# A nanobody against a LysR family regulator

An arginine on a loop between two short strands was the most distinctive residue of our site, offering a binder both a charge and a long side chain to lean on. It belonged to our target, a DNA-binding transcriptional regulator of the LysR family from Paraburkholderia.

The target sequence, possibly a single domain: MTAVQSANPGNSFATDEFAQIQTFIKVVDDGSFSAAARCTNSSVSSIARQLQALQVELGIRLLNRTTRGLALTEPGQVFHDRVSTIAREFSNAKSEAASFRGPDHFLTCCSDTRTWALIFH

The starting nanobody: QVQLQESGGGLVQAGGSLRLSCAASGTRISLYILGWYRQAPGKEREFVATIYHSGRARYADSVKGRFTISRDNAKNTVYLQMNSLKPEDTAVYYCAVNLMFSDDSGEPGAYWGQGTQVTVSS

A model of the two together, with the target as the first chain:
């Protein structure tokens, strides 16, 4: 298993970053912080903190605040397109691997964040 | 400055079709959630359709199966294809840029067009 995190200063990839990316995808896809918070069983303030942490880690502003709400930046739109594809391919890879468990074992796809953490530690 | 201009409205007989267009300037529509709303005389403005960044669309129950929202980011334009039109679809149709909100209130869009009249005769 290849560790997702690195001990190198300034280049560390935290396990939280992939969760933060998934939160970003959900917010954009749902168009609402509240809807994303309900889906992830978290608070709107937690969602906002995750997105802010992601922007700091990337050094890129993904969302612009306006007086009435938030919109994507151009870098945010590009990033969303790319990470959405990566997330789908990761889900596909998990499903393909699971198909080798045998004919009498049936799995329903699920959003088990504990499985993600184990993979990316 | 964001500007939205609707077009494609007009008079059409019941059962007919129209395609509305909304050309945007001063921004890129790919950055926003986009929507169509309508307002009949003496009535409140009501939701018609929304298209999200992913391409997912939502529709009011009254128009599901008859209307299709789409967008062309290269032309910076949003469309509403309206089929099987009914007299109750008569209204001024507005295109709007919607923003992500911290709650589910579904506030009206941040920027609105001037509207285009659609009249469906029986």
């Amino acid at each position: 298993m290849t560790a997702v995190q690195s001990a190198n200063p300034g280049n560390s990839f935290a396990t939280d970053e992939f969760a933060q990316i998934q939160t970003f995808i959900k917010v954009v896809d749902d168009g609402s912080f509240s809807a994303a918070a309900r889906c992830t069983n978290s608070s709107v303030s937690s969602i906002a903190r995750q997105l802010q942490a992601l922007q700091v880690e990337l050094g890129i502003r993904l969302l612009n605040r306006t007086t009435r709400g938030l919109a994507l930046t151009e870098p945010g739109q590009v990033f969303h397109d790319r990470v959405s594809t990566i997330a789908r391919e990761f889900s596909n890879a998990k499903s393909e691997a699971a198909s080798f468990r045998g004919p009498d074992h049936f799995l329903t796809c699920c959003s088990d964040t504990r499985t993600w953490a184990l993979i990316f530690h | 400055q964001v500007q939205l201009q609707e077009s494609g409205g007009g008079l059409v007989q019941a059962g007919g079709s129209l395609r509305l267009s909304c050309a945007a300037s001063g921004t890129r529509i790919s950055l926003y959630i986009l929507g169509w709303y309508r307002q009949a005389p003496g009535k409140e403005r009501e939701f018609v359709a929304t298209i999200y960044h992913s391409g997912r669309a939502r529709y009011a129950d009254s128009v599901k199966g008859r209307f299709t929202i789409s967008r062309d980011n290269a032309k910076n334009t949003v469309y509403l294809q309206m089929n099987s039109l009914k007299p109750e679809d008569t209204a001024v149709y507005y295109c709007a840029v919607n923003l992500m909100f911290s709650d589910d209130s579904g506030e009206p869009g941040a920027y609105w067009g001037q509207g285009t009249q659609v009249t469906v005769s029986s």

Everything said here about binding comes from computed structures and outcomes, with nothing measured. Numbering runs sequentially along each chain and follows no antibody convention.

That arginine was the target's Arg68. The site also included a strand carrying Leu70 to Leu72 and a stretch of helix and loop from Val27 to Ser34. The nanobody's CDR1 lay mainly around Leu72, CDR2 faced the acidic Asp29 and Asp30, and CDR3 bridged the two regions. Each variant was built on the best design so far, which we'll call the reference.

## Y52E/R56K

In CDR2, Tyr52 rested on the target's Asp30 and Gly31, while Arg56 hydrogen-bonded to the backbone of target Asp29. With Y52E/R56K introduced, the predicted verdict for binding was impairment, and the starting design stayed. No reliable pose emerged. A glutamate beside two aspartates may have been repelled, though we can't separate the two substitutions.

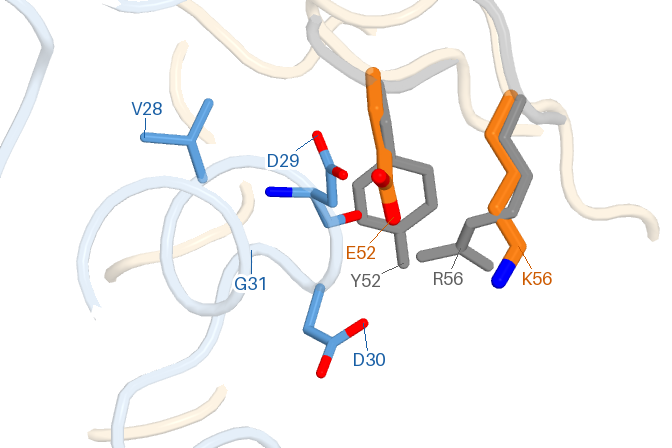
Y52E/R56K laid onto the earlier design's pose near target Asp29, Asp30 and Gly31, with old side chains gray, new ones orange and target residues blue. These views use one predicted model apiece and draw its polar contacts as dashes; a bond that most other predictions lack is treated as absent in the text.

## D104N

The binder's Asp104 hydrogen-bonded to target Ser32, touched Ser34 and formed a salt bridge with Arg38. D104N versus the reference: weaker in the prediction, and not kept. The variant could not be placed with confidence. Asparagine is similar in size but neutral, so the charge probably mattered in this design.

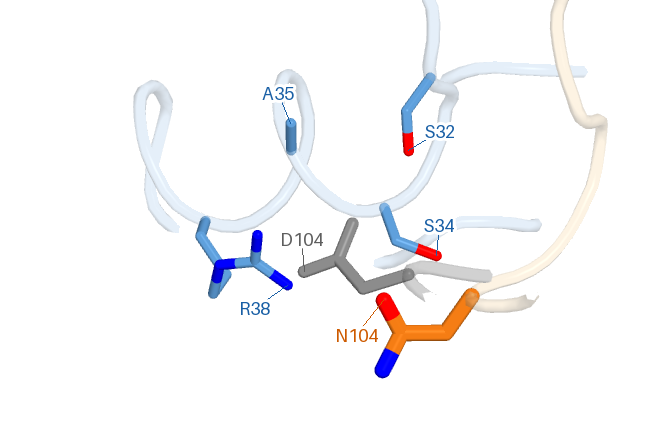
D104N with target Ser32, Ser34 and Arg38.

## M100I/G109I

In CDR3, Met100 lay against the target's Val27, Gly31, Leu70 and Ala71, with a backbone hydrogen bond to Leu70. The binder's Gly109 had no stable contact. It seemed from the modelling that M100I/G109I bound more strongly than the reference, so both substitutions were carried forward.

Ile100 kept the backbone bond and packed against target Val28, Gly31, Phe33 and Leu70, while the Ile109 backbone bonded to target Arg68. The binder's Phe101 gained a backbone bond to target Gly31 and contact with Ser32. Binder Asp104 traded target Ser32 and Arg38 for a hydrogen bond to Ser34, and binder Ser102 lost its own bond to that serine. Branched side chains may have stiffened and reseated the loop, but neither substitution can claim the credit alone.

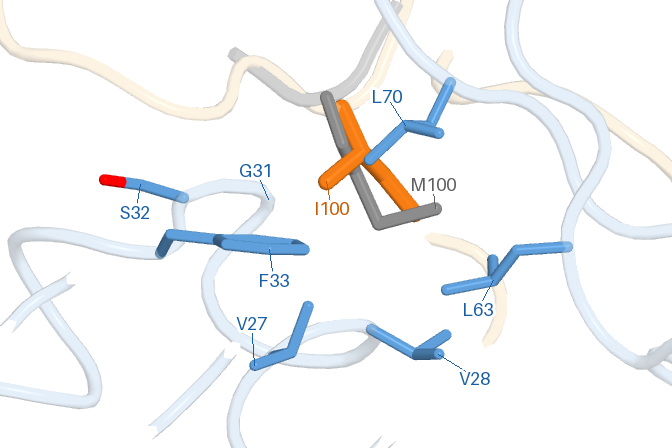
M100I among target Val27, Val28, Gly31, Phe33 and Leu70.

## L31V/P108Y

The binder's Leu31 paired backbones with target Leu72 and also touched Thr73 and Glu74, while Pro108 leaned on target Arg68. By the model's reckoning, L31V/P108Y was a far weaker binder than the reference. Without a trustworthy pose, we can only suppose that valine reached too little of the surface, or that replacing proline loosened CDR3.

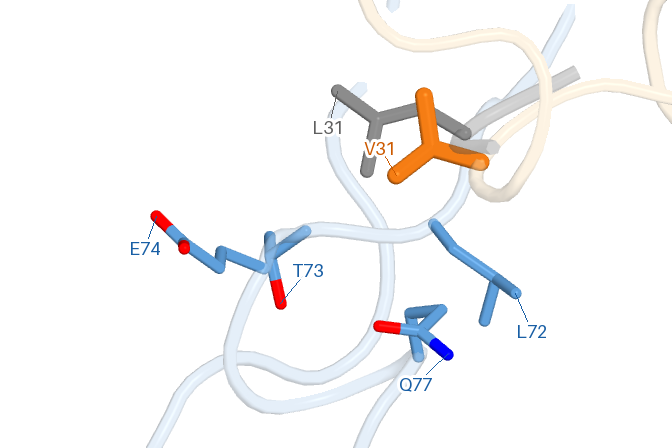
L31V beside target Leu72, Thr73, Glu74 and Gln77.

## S54R/L99F

The binder's Ser54 only grazed target Asp29 and His80, whereas Leu99 lay across the target's Arg68, Gly69 and Leu70. Once S54R/L99F was introduced, the computed verdict was severe impairment. The binding geometry was uncertain. Both side chains grew, so crowding at either position was a plausible cause.

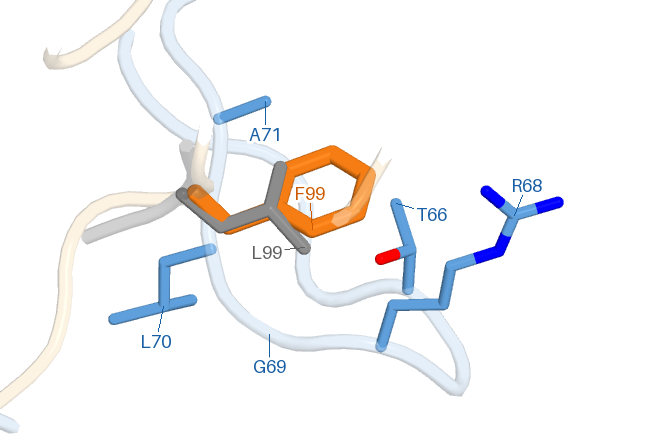
L99F with target Arg68, Gly69 and Leu70.

## H53R/L99P

Here the binder's Leu99, on the target's Arg68 loop, changed together with His53, which sat against target Val28 and Leu72. H53R/L99P versus the reference: predicted to be much weaker. No dependable structure came out. Arginine may have put a charge against hydrophobic residues, and proline may have distorted the backbone next to the bond with target Leu70.

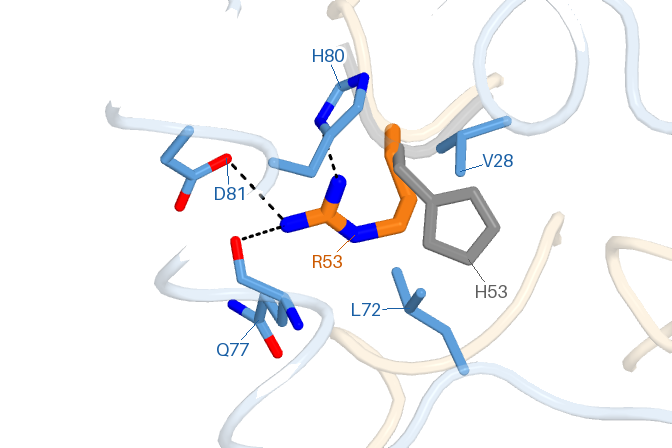
H53R near target Val28, Leu72 and His80.

## R56Y/I100L

In the reference, binder Arg56 held the target's Asp29 backbone and formed a salt bridge with Asp30. Binder Ile100 occupied the patch formed by target Val28, Gly31, Phe33 and Leu70. In the calculation, R56Y/I100L seemed to bind far less strongly than the reference. Its contacts were unresolved. Tyrosine cannot make the salt bridge, and leucine branches differently from isoleucine, so either could have been responsible.

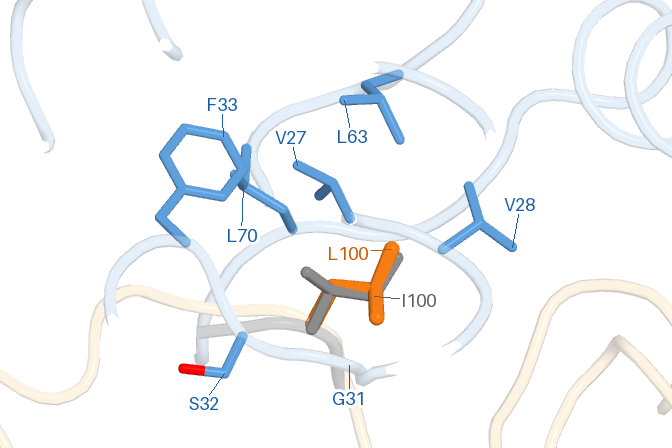
I100L among target Val28, Gly31, Phe33 and Leu70.

## I100T

This variant changed only the binder's Ile100, on that same largely hydrophobic patch. By the model's reckoning, I100T was a much weaker binder than the reference, and it found no convincing pose. Threonine keeps the branch close to the backbone but is smaller and polar. That suggested branching alone was insufficient, and that the patch needed nonpolar bulk.

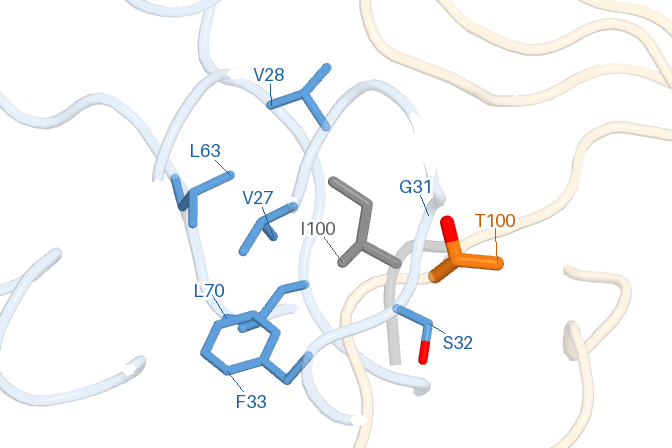
I100T with target Val28, Phe33 and Leu70.

## I33L/Y52G

The binder's Ile33 just brushed target Gly31, and Tyr52 rested on target Asp30. With I33L/Y52G introduced, the predicted verdict was a large loss of binding. No new contacts could be trusted. Removing an entire aromatic ring looked the likelier cause, although the leucine might also have disturbed local packing.

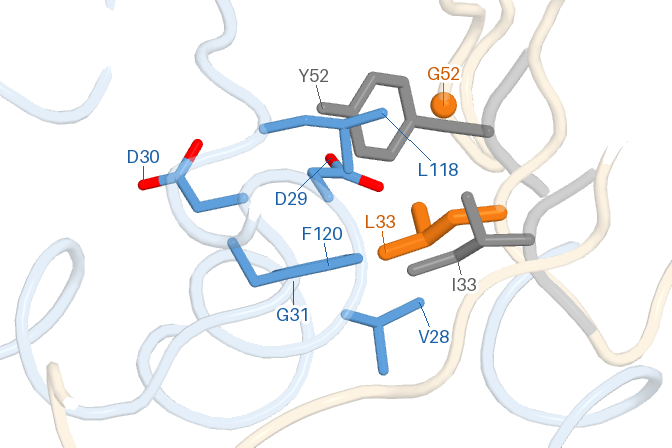
I33L/Y52G near target Asp29, Asp30 and Gly31.

## L99N

Now the binder's Leu99, which covered target Arg68, Gly69 and Leu70, changed alone. L99N versus the reference: far weaker, as computed. The pose was unreliable, but this time the loss belonged to one position. A polar amide is costly to take out of water, and it probably made a poor replacement for leucine's packing.

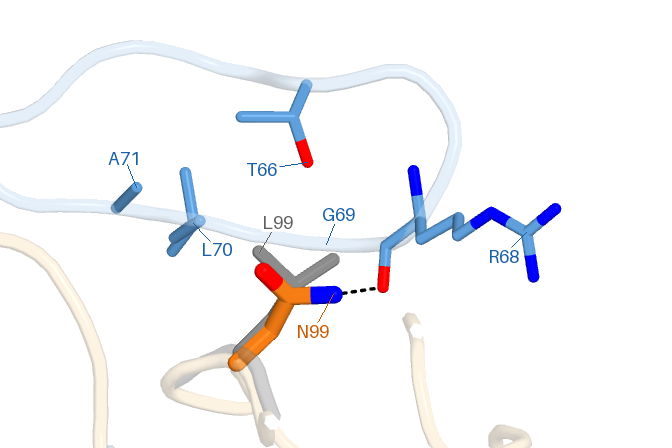
L99N beside target Arg68, Gly69 and Leu70.

## Y52A/R56M

The binder's Tyr52 and Arg56 both engaged target Asp30, one by packing and one by charge, and the arginine also bonded to the Asp29 backbone. It seemed from the prediction that Y52A/R56M bound much less strongly than the reference. No clear arrangement emerged. Losing both ring and charge presumably left little to hold the target's acidic helix end.

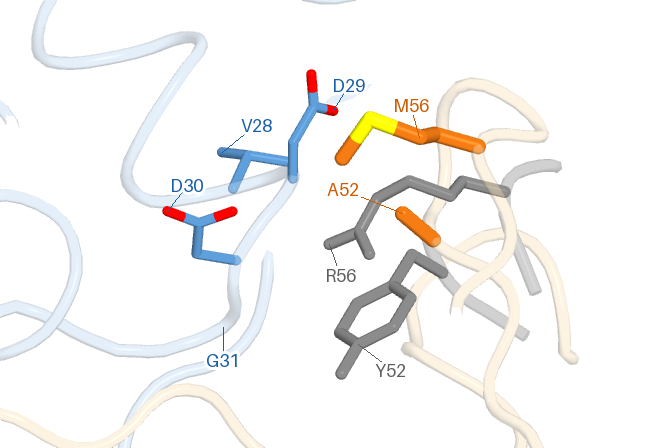
Y52A/R56M with target Asp29, Asp30 and Gly31.

## I100H

This substitution returned to the binder's Ile100, nestled against target Val28, Gly31, Phe33 and Leu70. By the model's reckoning, I100H was a far weaker binder than the reference. Its placement was doubtful, but a flat, polar ring likely suited neither the shape nor the chemistry of the patch.

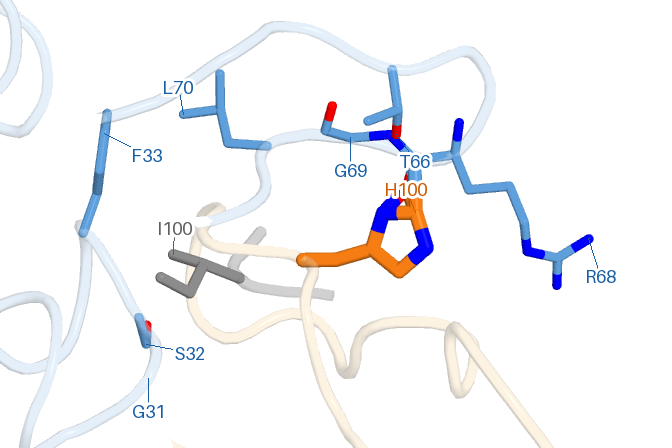
I100H near target Gly31, Phe33, Arg68 and Leu70.

## S54G/N98R

The binder's Ser54 made only glancing contact with target Asp29 and His80, and its Asn98 had no consistent partner on the target. When S54G/N98R was introduced, the predicted verdict was improvement, and this variant became the reference.

Gly54 still skimmed target Asp29, and Arg98 just reached target Gly31. Elsewhere, the binder's Arg28 gained a salt bridge with target Glu74. The light contacts at the substituted positions hardly explained the gain. Glycine may have eased the CDR2 turn, or the added positive charge may have complemented the target's nearby aspartates.

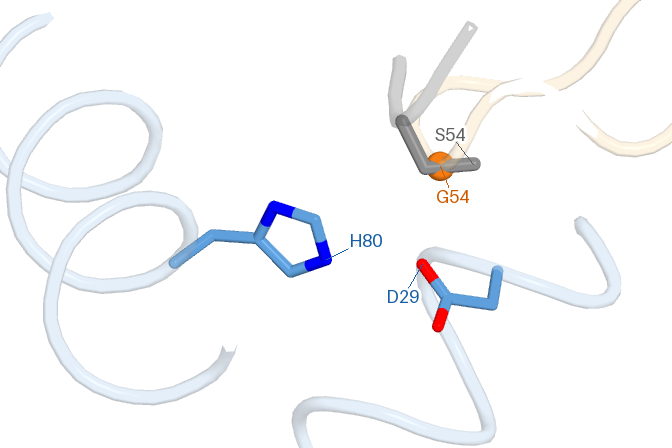
S54G with target Asp29 and His80.

## Y32S/I100F

The binder's Tyr32 leaned on target Ala71, while Ile100 still held its patch and its backbone bond to target Leu70. Y32S/I100F versus the reference: much weaker in the model. There was no credible pose to inspect. Phenylalanine may have been too bulky, or serine too small to cover the target's strand.

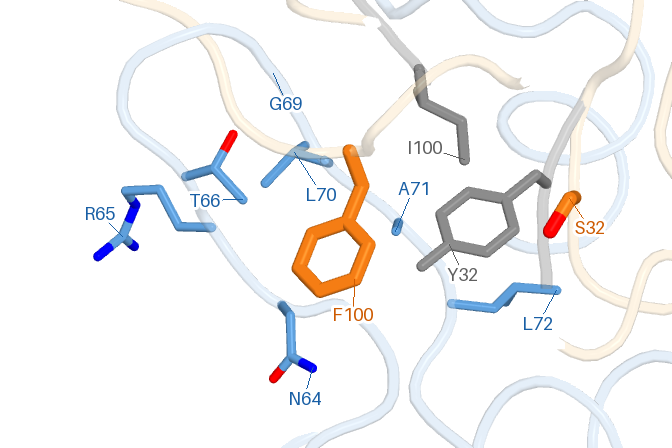
Y32S/I100F laid onto the earlier design's pose, near target Leu70, Ala71 and Leu72.

## P108R

The binder's Pro108 sat against target Arg68. In the prediction, P108R seemed to bind about as strongly as the reference, so proline stayed. Arg108 made no lasting contact with the target, which suggested that the proline's packing was dispensable. The earlier L31V/P108Y loss therefore more likely came from the valine, or from tyrosine specifically.

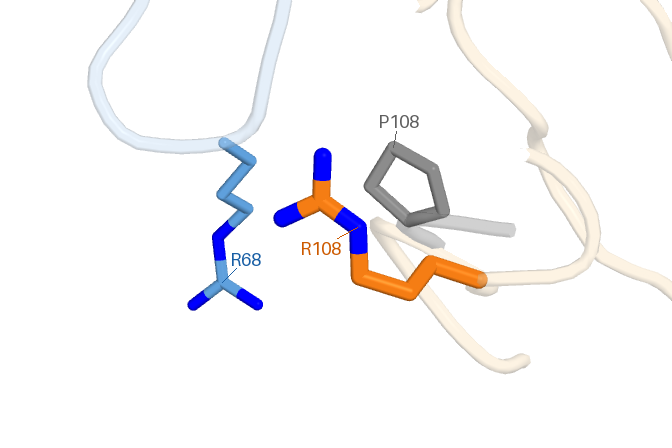
P108R beside target Arg68.

## F101S

The binder's Phe101 made backbone-to-backbone hydrogen bonds with target Gly31 and Phe33. By the model's reckoning, F101S was a far stronger binder than the reference, and it was kept.

Ser101 preserved both bonds, and its neighbour Ser102 gained a hydrogen bond to target Arg65. This position apparently worked through its backbone, so shedding a large ring may have let the loop settle more comfortably.

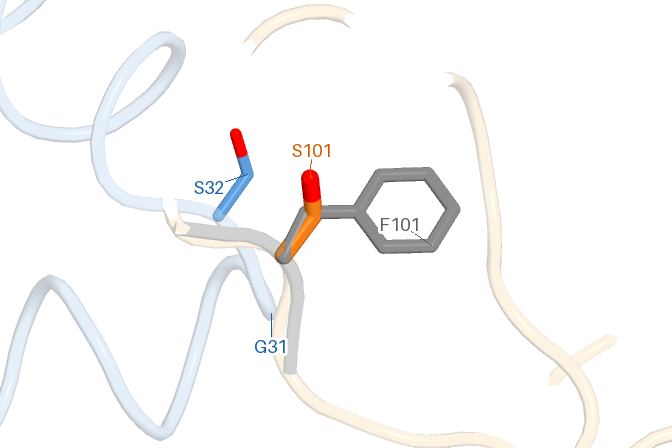
F101S with target Gly31 and Ser32.

## S54G/N98R/M100I/F101S/G109I together

The best design overall: QVQLQESGGGLVQAGGSLRLSCAASGTRISLYILGWYRQAPGKEREFVATIYHGGRARYADSVKGRFTISRDNAKNTVYLQMNSLKPEDTAVYYCAVRLISSDDSGEPIAYWGQGTQVTVSS

It was predicted to bind far better than the starting nanobody, with a confidently modelled interface. In that complex, the binder's His53 and Arg98 hydrogen-bonded to the backbones of target Val28 and Gly31, respectively. The target's Arg68, where we began, was held by the backbones of binder Ile109 and Ala110.

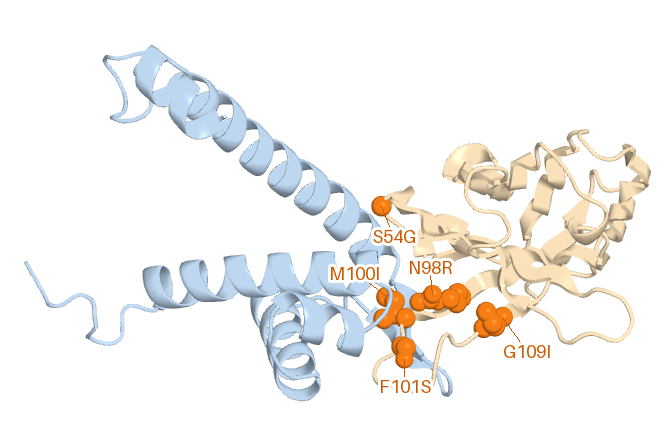
The whole final complex, with the target pale blue, the binder pale orange and side chains that differ from the start as orange spheres.

So what did this target want? The predictions favored a closely fitted hydrophobic pair in CDR3, with Leu99 on target residues 68 to 70 and Ile100 against target Val28, Phe33 and Leu70. Around that pair, they favored backbone hydrogen bonds from binder positions 31, 100 and 101, with a small serine preferred over phenylalanine at 101.

They also favored keeping the binder's Tyr52 and Arg56 at the target's aspartates, along with binder Leu31, Tyr32 and His53, although that evidence came from paired substitutions. The same caution applied to the binder's Gly54, Arg98 and Ile109. Aspartate beat asparagine at binder position 104 in the starting design, while position 108 tolerated arginine. Above all, the predictions argued against polar side chains at binder positions 99 and 100, and against stripping the ring and positive charge from CDR2.